The target was methyltransferase type 11.

Target sequence: MNLLQEDNTIKQYYEDIAFNYDRSRFANSYGQYIDSQERLILSDWLPSYDHSILDLACGTGRFLDFATTGLDASKNMITVAQKKYPNKQLIEASATSIPLPNESYDAVFTLHLFMHLTPETINTIIDECVGAARRRHRILRPGGMLIFDIPSAFRRKLLRYKPENWHGATSFFIQDIKNLSNSQKWQLADLKGIAFCPVHRLPSSMRPLFIPIDNFLCRSFCRVFSSYYMVKLIKQ

Starting minibinder sequence: SISPDELERLIAFESDLLPIVDKYKKIYDDYEDSPDGSYADWLKNRAKEIMPVFKPFLKEFLKSPFGKKDLN

Computed backbone of the complex, before any changes:
């Protein structure tokens, strides 16, 4: 997929998410629940104060409150995000060729991107963050972190989910995360589940009771059954 | 955070569960064709049919290296 195809793919992804989100039946839709859990994990994992943090594939800026820099291949998305965050550095570029200096960032996070990409493209992006054998230094400093999400292949197998096209088609077993390329250049530092329980399908009055239960299960052995994994890699 | 030992135990647990999931998927497919209504009603009506599938699942959980090490 060339840069123009990647730009169109990323733009279409955000439009598809917005469309599905607008069709949600209640304020506590599945997507909204996922978003709230992702925000909790980002708040826990990301460094605070005086750190350079990149939101990779930032779209219209849904998570830019957590970042100092945003990057997206879609010019239209960057335009929207820049209006929301006039003082943040926003870059129109492909995630597979990040125009940033080596060892210039403390953290990179990318949410709702990898599920739309081939494993080959995902590995290219990881190499852009931590470096590859032939590219020893890329944008993360030693000790810096890469955070991403990915649908659980185990959960999809259990539910017989079959994607209709490229959109959201990629999922990982936990083993697949361990086997990502250039594993000698990073350590898997944390892996948490998201949305083990279908909390969004419960009556609103019951949800406060079940959210802590879901969080506990997503940090236990039961995370294997979660809908998504949030993954933190640390560059060595 | 997750240690390398914890990660290996999760991977082993995942791998041990996969054959059981194949049996469970067959039962779940029957639900999609069922006229019983809600998922909860379907589960109630199928409890006897589902339990034999879950018994090996519980047995495999007890064999998991992660489960055994956590007890010690």
């Amino acid at each position: 997929m060339n840069l123009l195809q990647e730009d169109n793919t990323i733009k279409q992804y955000y439009e598809d998410i917005a469309f599905n989100y607008d069709r949600s039946r209640f304020a506590n839709s599945y997507g909204q629940y996922i978003d709230s859990q992702e925000r909790l994990i980002l708040s826990d994992w990301l460094p605070s104060y005086d750190h350079s943090i990149l939101d990779l594939a930032c779209g219209t800026g849904r998570f830019l409150d957590f970042a100092t820099t945003g990057l997206d291949a879609s010019k239209n998305m960057i335009t929207v995000a820049q209006k929301k965050y006039p003082n943040k550095q926003l870059i129109e570029a492909s995630a597979t060729s990040i125009p940033l200096p080596n060892e210039s960032y403390d953290a990179v996070f990318t949410l709702h991107l990898f599920m739309h990409l081939t494993p080959e493209t995902i590995n290219t992006i990881i190499d852009e963050c931590v470096g590859a054998a032939r590219r020893r230094h890329r944008i993360l400093r030693p000790g810096g972190m890469l955070i991403f999400d990915i649908p659980s292949a185990f959960r999809r197998k259990l539910l017989r989910y079959k994607p209709e096209n490229w959109h959201g088609a990629t999922s990982f077993f936990i083993q697949d995360i361990k086997n990502l390329s250039n594993s000698q250049k990073w350590q898997l530092a944390d892996l948490k589940g998201i949305a083990f329980c279908p909390v969004h399908r419960l009556p609103s009055s019951m949800r406060p009771l079940f959210i802590p239960i879901d969080n506990f299960l997503c940090r236990s052995f039961c995370r294997v059954f979660s809908s998504y994994y949030m993954v933190k890699l640390i560059k060595q | 955070s997750i240690s390398p030992d914890e990660l290996e135990r999760l991977i082993a647990f995942e791998s041990d569960l996969l054959p059981i999931v194949d049996k469970y998927k067959k039962i779940y497919d029957d639900y999609e064709d069922s006229p019983d209504g809600s998922y909860a009603d379907w589960l109630k009506n199928r409890a006897k049919e589902i339990m034999p599938v879950f018994k090996p699942f519980l047995k495999e959980f007890l064999k998991s290296p992660f489960g055994k090490k956590d007890l010690n």

All structures and binding outcomes below were predicted from modeled interfaces rather than measured.

## Round 1

Our calculations indicated that Ile11Gln+Glu14Ile+Leu18Phe+Lys25Ala disfavored complex formation. All four positions lay in the binder's first helix, where Ile11 had rested against target Ile174, Gln175 and Lys178, and Glu14 had hydrogen-bonded to the Ile174 backbone. Binder Leu18 had met target Phe154, Lys157 and Phe173, while binder Lys25 sat beside the target's like-charged Arg160. The variant could not be placed reliably, and the starting design remained the running best.

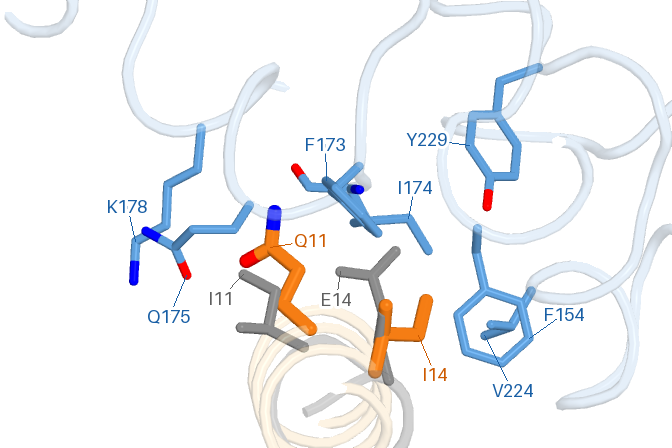
Glu14Ile and Ile11Gln on the earlier pose, with old side chains gray, new ones orange, and target residues, including Phe173, Ile174 and Lys178, blue. Only one of the repeated predictions is pictured each time, with dashes for its possible hydrogen bonds; the discussion ignores those that don't recur across predictions.

## Round 2

After Phe57Tyr, the binder was predicted to bind more tightly, and this variant became the running best. In the second helix, Phe57 had made no consistent contact, whereas tyrosine, which adds a hydroxyl to the ring, lay against target Phe221. Binder Val21 and Tyr24 also gained backbone hydrogen bonds with target Arg160, suggesting a small adjustment of the whole pose.

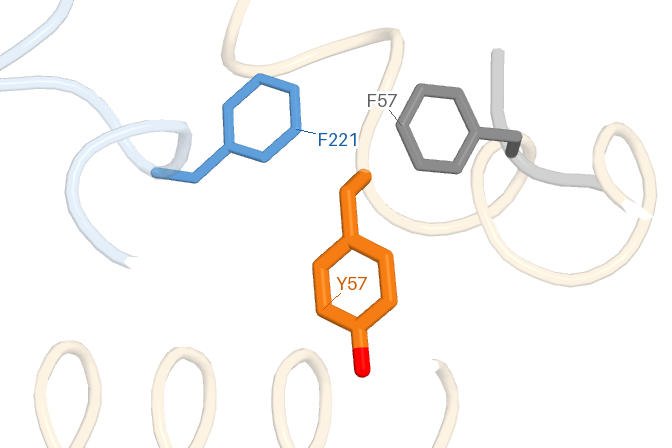
Phe57Tyr beside target Phe221, with the old binder laid onto the new pose.

## Round 3

The Glu14Val variant was dropped, with far weaker predicted binding. Glutamate had nestled among target Phe173, Ile174 and Val224 while hydrogen-bonding to the Ile174 backbone. Valine is shorter and its side chain cannot accept that bond, which may explain why no dependable binding mode emerged.

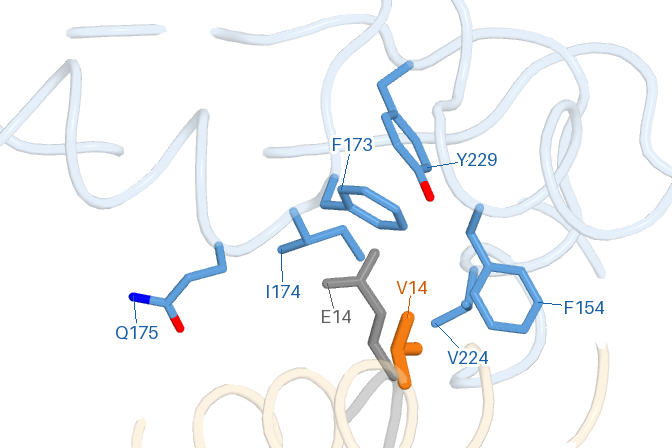
Glu14Val on the earlier pose, near target Phe173, Ile174 and Val224.

## Round 4

Engineered into the running best, Val21Met greatly loosened predicted binding and was discarded. Methionine retained this first-helix position's contacts with target Phe154, Lys157 and Leu158. However, both backbone hydrogen bonds with target Arg160 disappeared, and binder Leu18 lost touch with target Lys157. The longer side chain probably pushed this stretch of helix out of position.

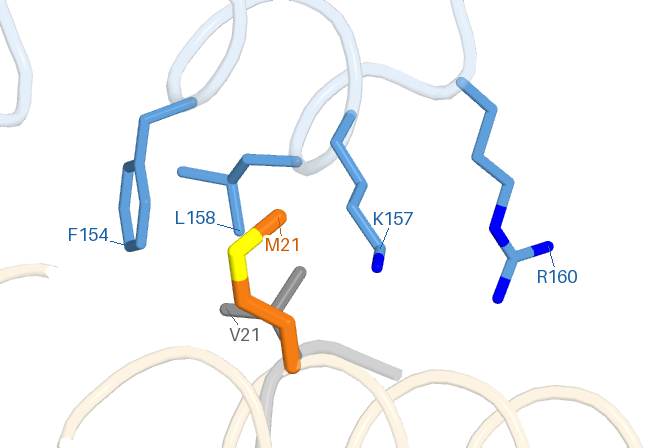
Val21Met among target Phe154, Lys157, Leu158 and Arg160.

## Round 5

Glu8Ile+Ile11Met+Glu14Pro+Phe54Trp was computed to be highly unfavorable for binding and was set aside. It removed binder Glu8's salt bridge with target Lys178, altered the neighboring packing at position 11, and enlarged a second-helix residue that had only grazed target Phe225. No credible complex formed in the model. Proline was a plausible cause, since it both forfeits the glutamate's hydrogen bond and disrupts helices.

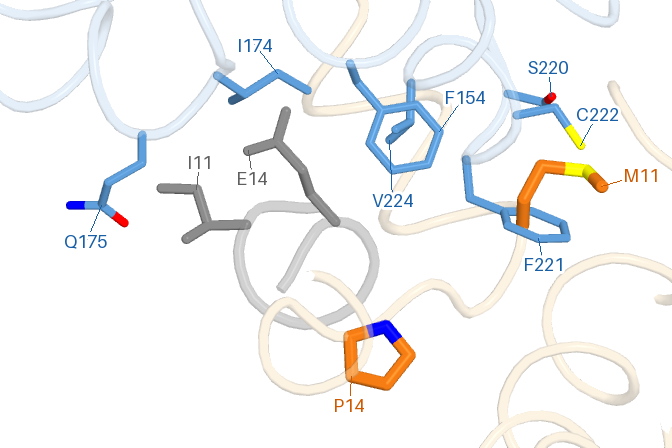
Ile11Met and Glu14Pro on the earlier pose, near target Ile174, Gln175 and Val224.

## Round 6

Our calculations indicated that Ile2Arg+Leu10Tyr+Phe13Leu+Phe61Gly strongly disfavored complex formation, so the running best stood. Binder Ile2, in the N-terminal loop, had paired backbones with target Ala189, and the other three residues had all contacted target Phe221. Reshaping so much of that hydrophobic cluster may have cost the binder its defined pose, although no single mutation was isolated.

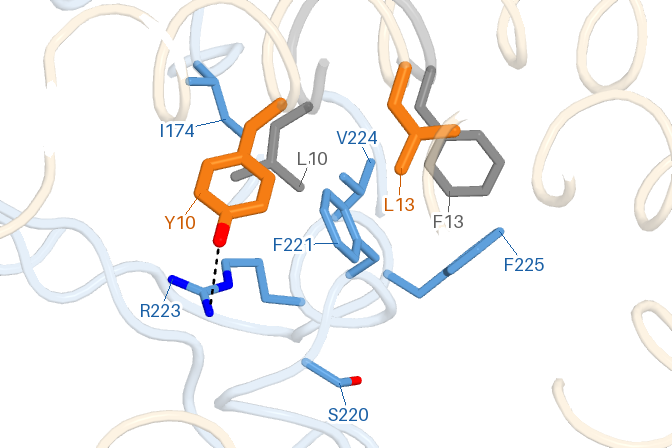
Leu10Tyr and Phe13Leu near target Phe221, Arg223, Val224 and Phe225.

## Round 7

After Leu7Phe+Leu17Pro+Lys25Thr+Phe66Leu, the binder was expected to bind far more loosely, and the set was rejected. The original residues had touched, respectively, target Lys178, Phe154 with Phe225, Arg160 (lightly), and Ile213 with Phe216. The new contacts could not be established, but a proline in the middle of the main binding helix was the likeliest liability.

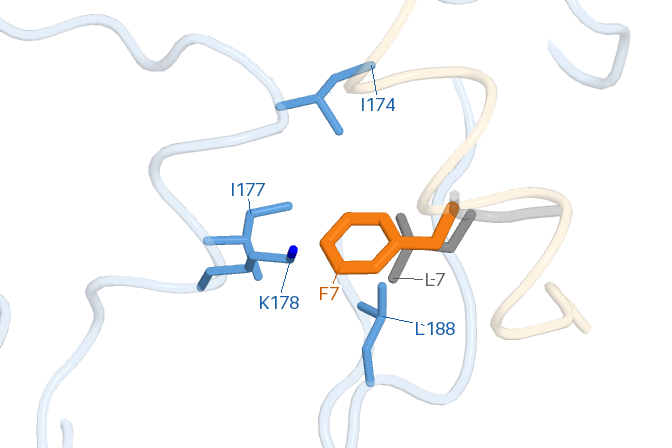
Leu7Phe near target Ile174, Ile177, Lys178 and Leu188.

## Round 8

The Ile2Arg+Ile11Val+Glu14Arg+Phe54Ser variant was dropped, being modeled as a much poorer binder. It put a charge beside target Asp190 and trimmed hydrophobic side chains near target Ile174 and Phe225. Its placement was uncertain, but arginine at binder position 14 seemed ill suited, offering a bulky hydrogen-bond donor where the target backbone had engaged an acceptor.

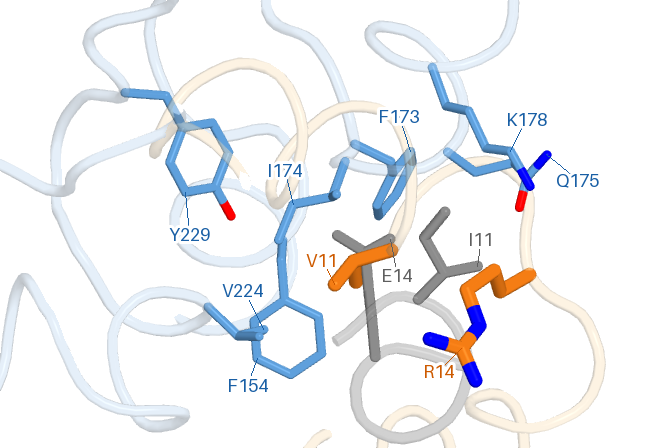
Glu14Arg and Ile11Val on the earlier pose, near target Phe173, Ile174 and Lys178.

## Round 9

Introduced into the running best, Pro65Gly roughly preserved predicted binding and was not retained. This third-helix proline had leaned on target Phe216, whereas glycine made no lasting contact. Binder Glu8 lost its salt bridge to target Lys178, while binder Leu58 reached target Phe221, perhaps compensating for the losses.

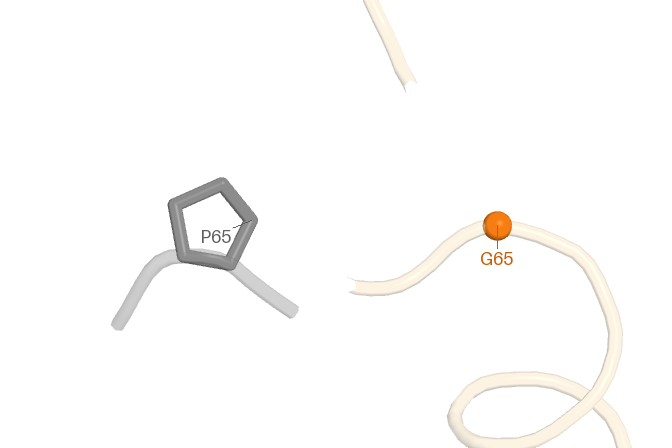
Pro65Gly, with the old binder on the new pose and no target residue close enough to draw.

## Round 10

Glu14His+Tyr24His+Phe66Arg was predicted to be very unfavorable for binding and went no further. Binder Glu14 and Tyr24 had hydrogen-bonded with target Ile174 and Arg160, and binder Phe66 had covered target Ile213 and Phe216. No trustworthy pose was obtained. Losing the carboxylate and bringing a charge to a hydrophobic patch could both have contributed.

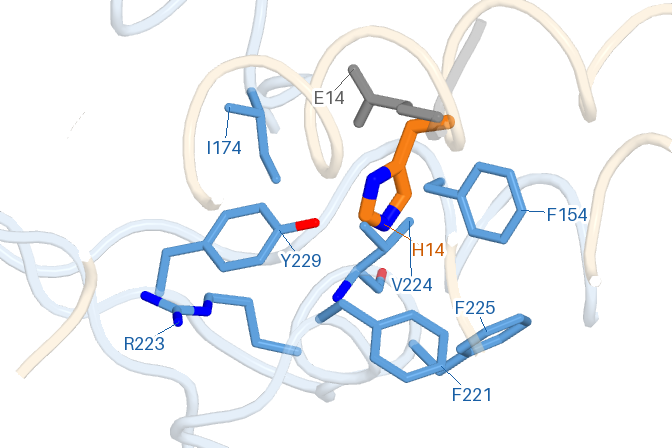
Glu14His on the earlier pose, near target Phe154, Ile174 and Val224.

## Round 11

Our calculations indicated that Leu10Gln+Glu14Leu+Phe66Leu sharply disfavored complex formation, leaving the running best unchanged. Glutamine added polarity beside target Phe221 and Arg223, and binder position 66 lost the ring that had met target Phe216. The variant found no convincing orientation. Like valine and isoleucine before it, leucine at position 14 presumably could not substitute for a hydrogen-bonding side chain.

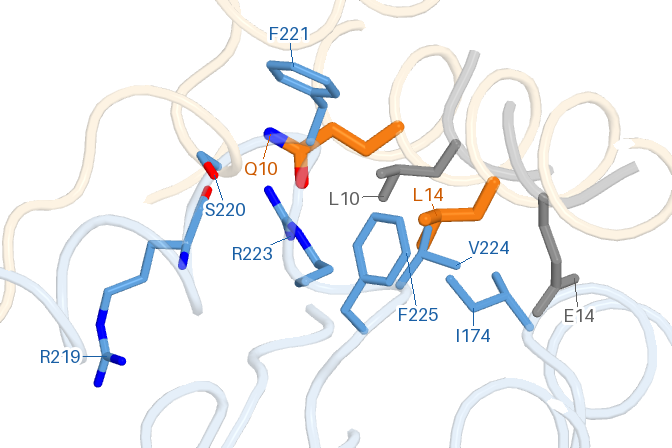
Glu14Leu and Leu10Gln on the earlier pose, near target Ile174, Phe221 and Arg223.

## Round 12

After Leu10Asp, the binder was expected to bind much as before, and the mutation was not carried forward. Leucine's packing against target Phe221 and Arg223 gave way to a salt bridge with that arginine. Binder Ile2 and Leu58 also picked up target Leu191 and Phe221, respectively. The new interactions apparently balanced the lost hydrophobic contact.

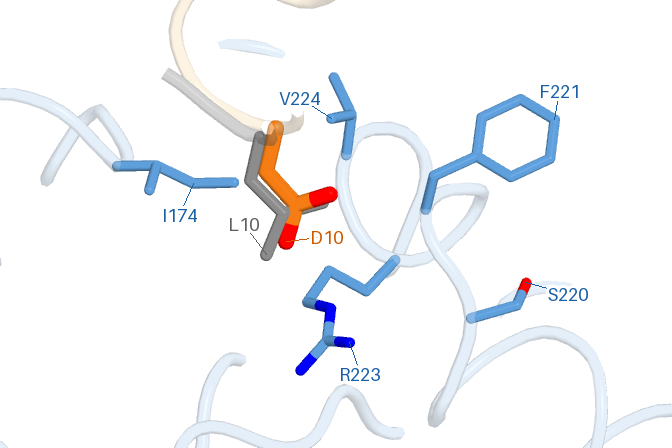
Leu10Asp beside target Phe221 and Arg223.

## Round 13

The Leu7Tyr+Ile11Tyr+Lys69Tyr variant was dropped because its computed binding was far worse. Binder Leu7 and Ile11 had both lain against target Lys178, while Lys69, in the binder's third helix, had no regular partner. Two large rings one turn apart may have crowded the interface, although the modeled complex was too uncertain to confirm this.

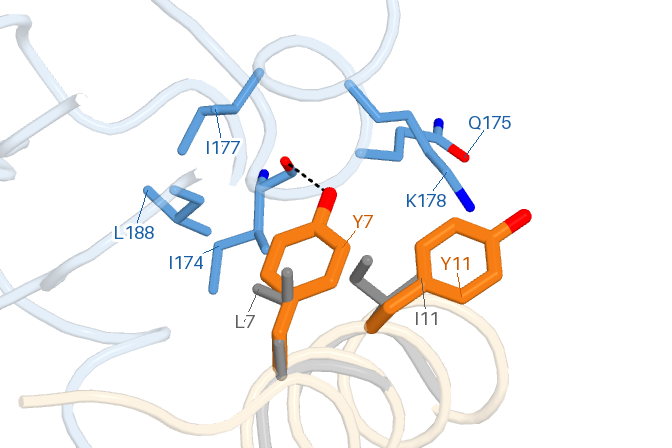
Leu7Tyr and Ile11Tyr near target Ile174, Gln175, Lys178 and Leu188.

## Round 14

Engineered into the running best, Leu7Phe+Glu8Asn+Lys25Asn+Phe61Tyr greatly tightened predicted binding, and all four mutations were carried forward. Where leucine had met only target Lys178, Phe7 also reached the target's hydrophobic Ile174, Ile177, Leu188 and Leu191. Binder Asn8 gave up the salt bridge to that lysine, and Tyr61 added target Ser220 to the existing Phe221 contact.

Binder Lys25 had merely brushed target Arg160, but the neutral Asn25 hydrogen-bonded with it and with the target's Lys157 backbone. The arginine also gained a salt bridge with binder Asp29 and packing from Trp42, while losing its bonds with binder Val21 and Tyr24. Fuller packing and relief of charge repulsion were both plausible benefits, but their shares could not be separated.

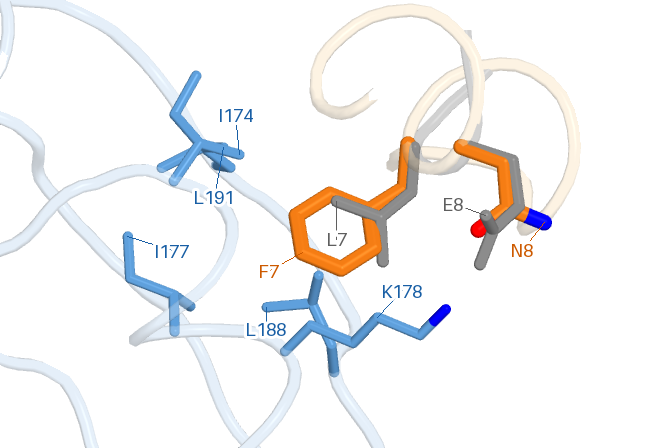
Leu7Phe and Glu8Asn near target Ile174, Ile177, Lys178, Leu188 and Leu191.

## Round 15

Ile11Val was predicted to be about neutral for binding and was not adopted. Shorter by one carbon, valine stayed against target Lys178 but no longer reached target Ile174 or Gln175. Those contacts therefore appeared dispensable in this background.

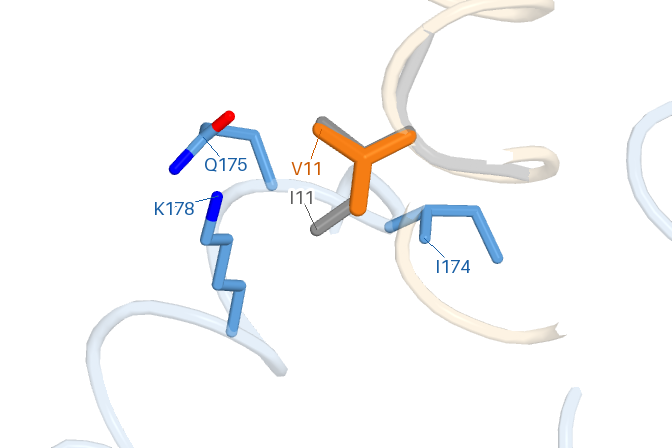
Ile11Val beside target Ile174, Gln175 and Lys178.

## Round 16

Our calculations indicated that Phe7Leu+Leu10Asp+Ile11Val+Asp22Asn disfavored complex formation, and the running best was kept. Binder Leu7 held only target Lys178 and Leu188, Asp10 traded target Phe221 for a salt bridge with Arg223, and binder Val11 kept isoleucine's partners. At binder position 22, a salt bridge with target Lys157 became a hydrogen bond.

Despite some new contacts elsewhere, target Arg223 lost its salt bridge with binder Glu6, and target Arg160 lost packing from binder Trp42 and a hydrogen bond from Asn25. Several modest losses may have added up.

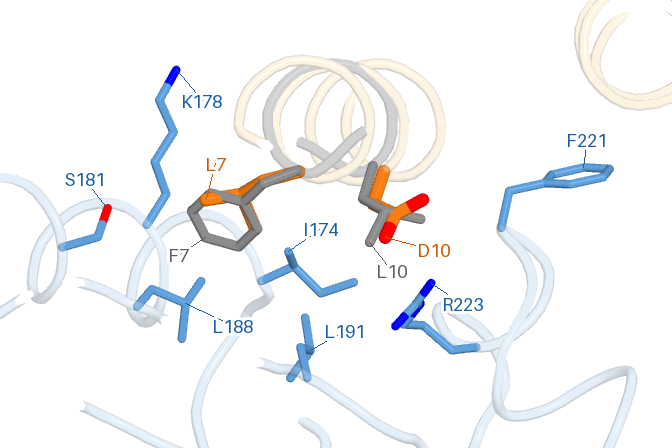
Phe7Leu and Leu10Asp near target Lys178, Leu188, Phe221 and Arg223.

## Round 17

After Ser1His+Phe7Ile+Tyr28Phe+Asp70Phe, predicted binding was essentially unchanged, as was the running best. Binder His1 lost serine's backbone hydrogen bond with target Asp190, and Ile7 touched only target Leu188. Binder Phe28 stayed against target Arg160, while Phe70 settled on target Phe216, which aspartate had only skimmed. That gain may have offset the losses, or the lost contacts may have mattered little.

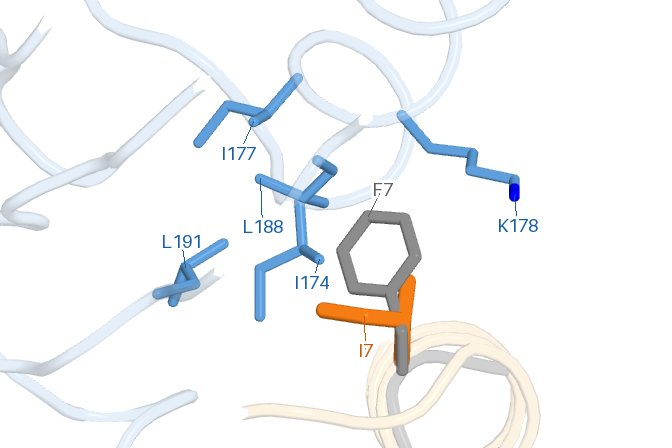
Phe7Ile near target Ile174, Ile177, Lys178, Leu188 and Leu191.

## Round 18

The Phe7Leu+Arg9Phe+Gly37Phe variant was kept as the running best, with better predicted binding. In the first helix, Arg9 had lacked a stable partner, whereas Phe9 joined the cluster around target Phe221. Binder Leu7 retreated to target Lys178 and Leu188, and binder Asn8 gained a hydrogen bond to that lysine. Loop position 37 made no persistent contact before or after. The added aromatic packing was a reasonable explanation, though it was not tested alone.

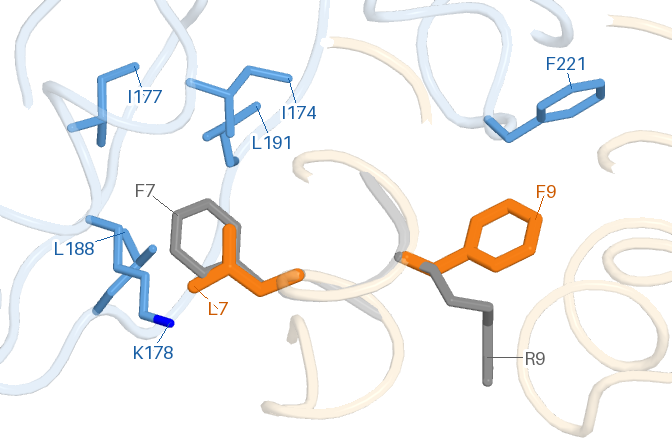
Phe7Leu and Arg9Phe near target Lys178, Leu188 and Phe221.

## The resulting design

The round 18 variant was the best overall, with far stronger predicted binding than the start, from which it differed by Glu8Asn+Arg9Phe+Lys25Asn+Gly37Phe+Phe57Tyr+Phe61Tyr.

Final sequence: SISPDELNFLIAFESDLLPIVDKYNKIYDDYEDSPDFSYADWLKNRAKEIMPVFKPYLKEYLKSPFGKKDLN

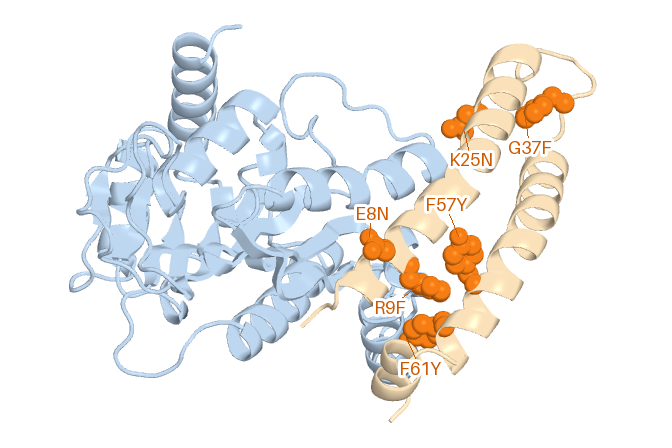
The final complex, with the target pale blue, the binder pale orange, and side chains differing from the start as orange spheres.

The predictions favored a long helix anchored by glutamate at position 14, which in the final model hydrogen-bonded to the backbone of target Ile174 and Gln175. Every variant lacking it fared worse. They also favored aromatic and aliphatic residues around target Phe221, supplied by binder Phe9, Leu10, Phe13, Phe54, Tyr57, Leu58 and Tyr61. Binder Leu17, Leu18 and a compact Val21 covered target Phe154, while the target's basic Lys157 and Arg160 were matched by acidic or neutral polar partners in binder Asp22, Asn25 and Asp29.

Binder position 7 accommodated phenylalanine, leucine or isoleucine in suitable combinations, and aspartate at 10 or valine at 11 was tolerated singly. The predictions argued against replacing Glu14 or lengthening Val21 to methionine. Less directly, since these changes came in groups, they argued against prolines in the first helix, paired tyrosines at 7 and 11, and stripping aromatic rings from around target Phe221.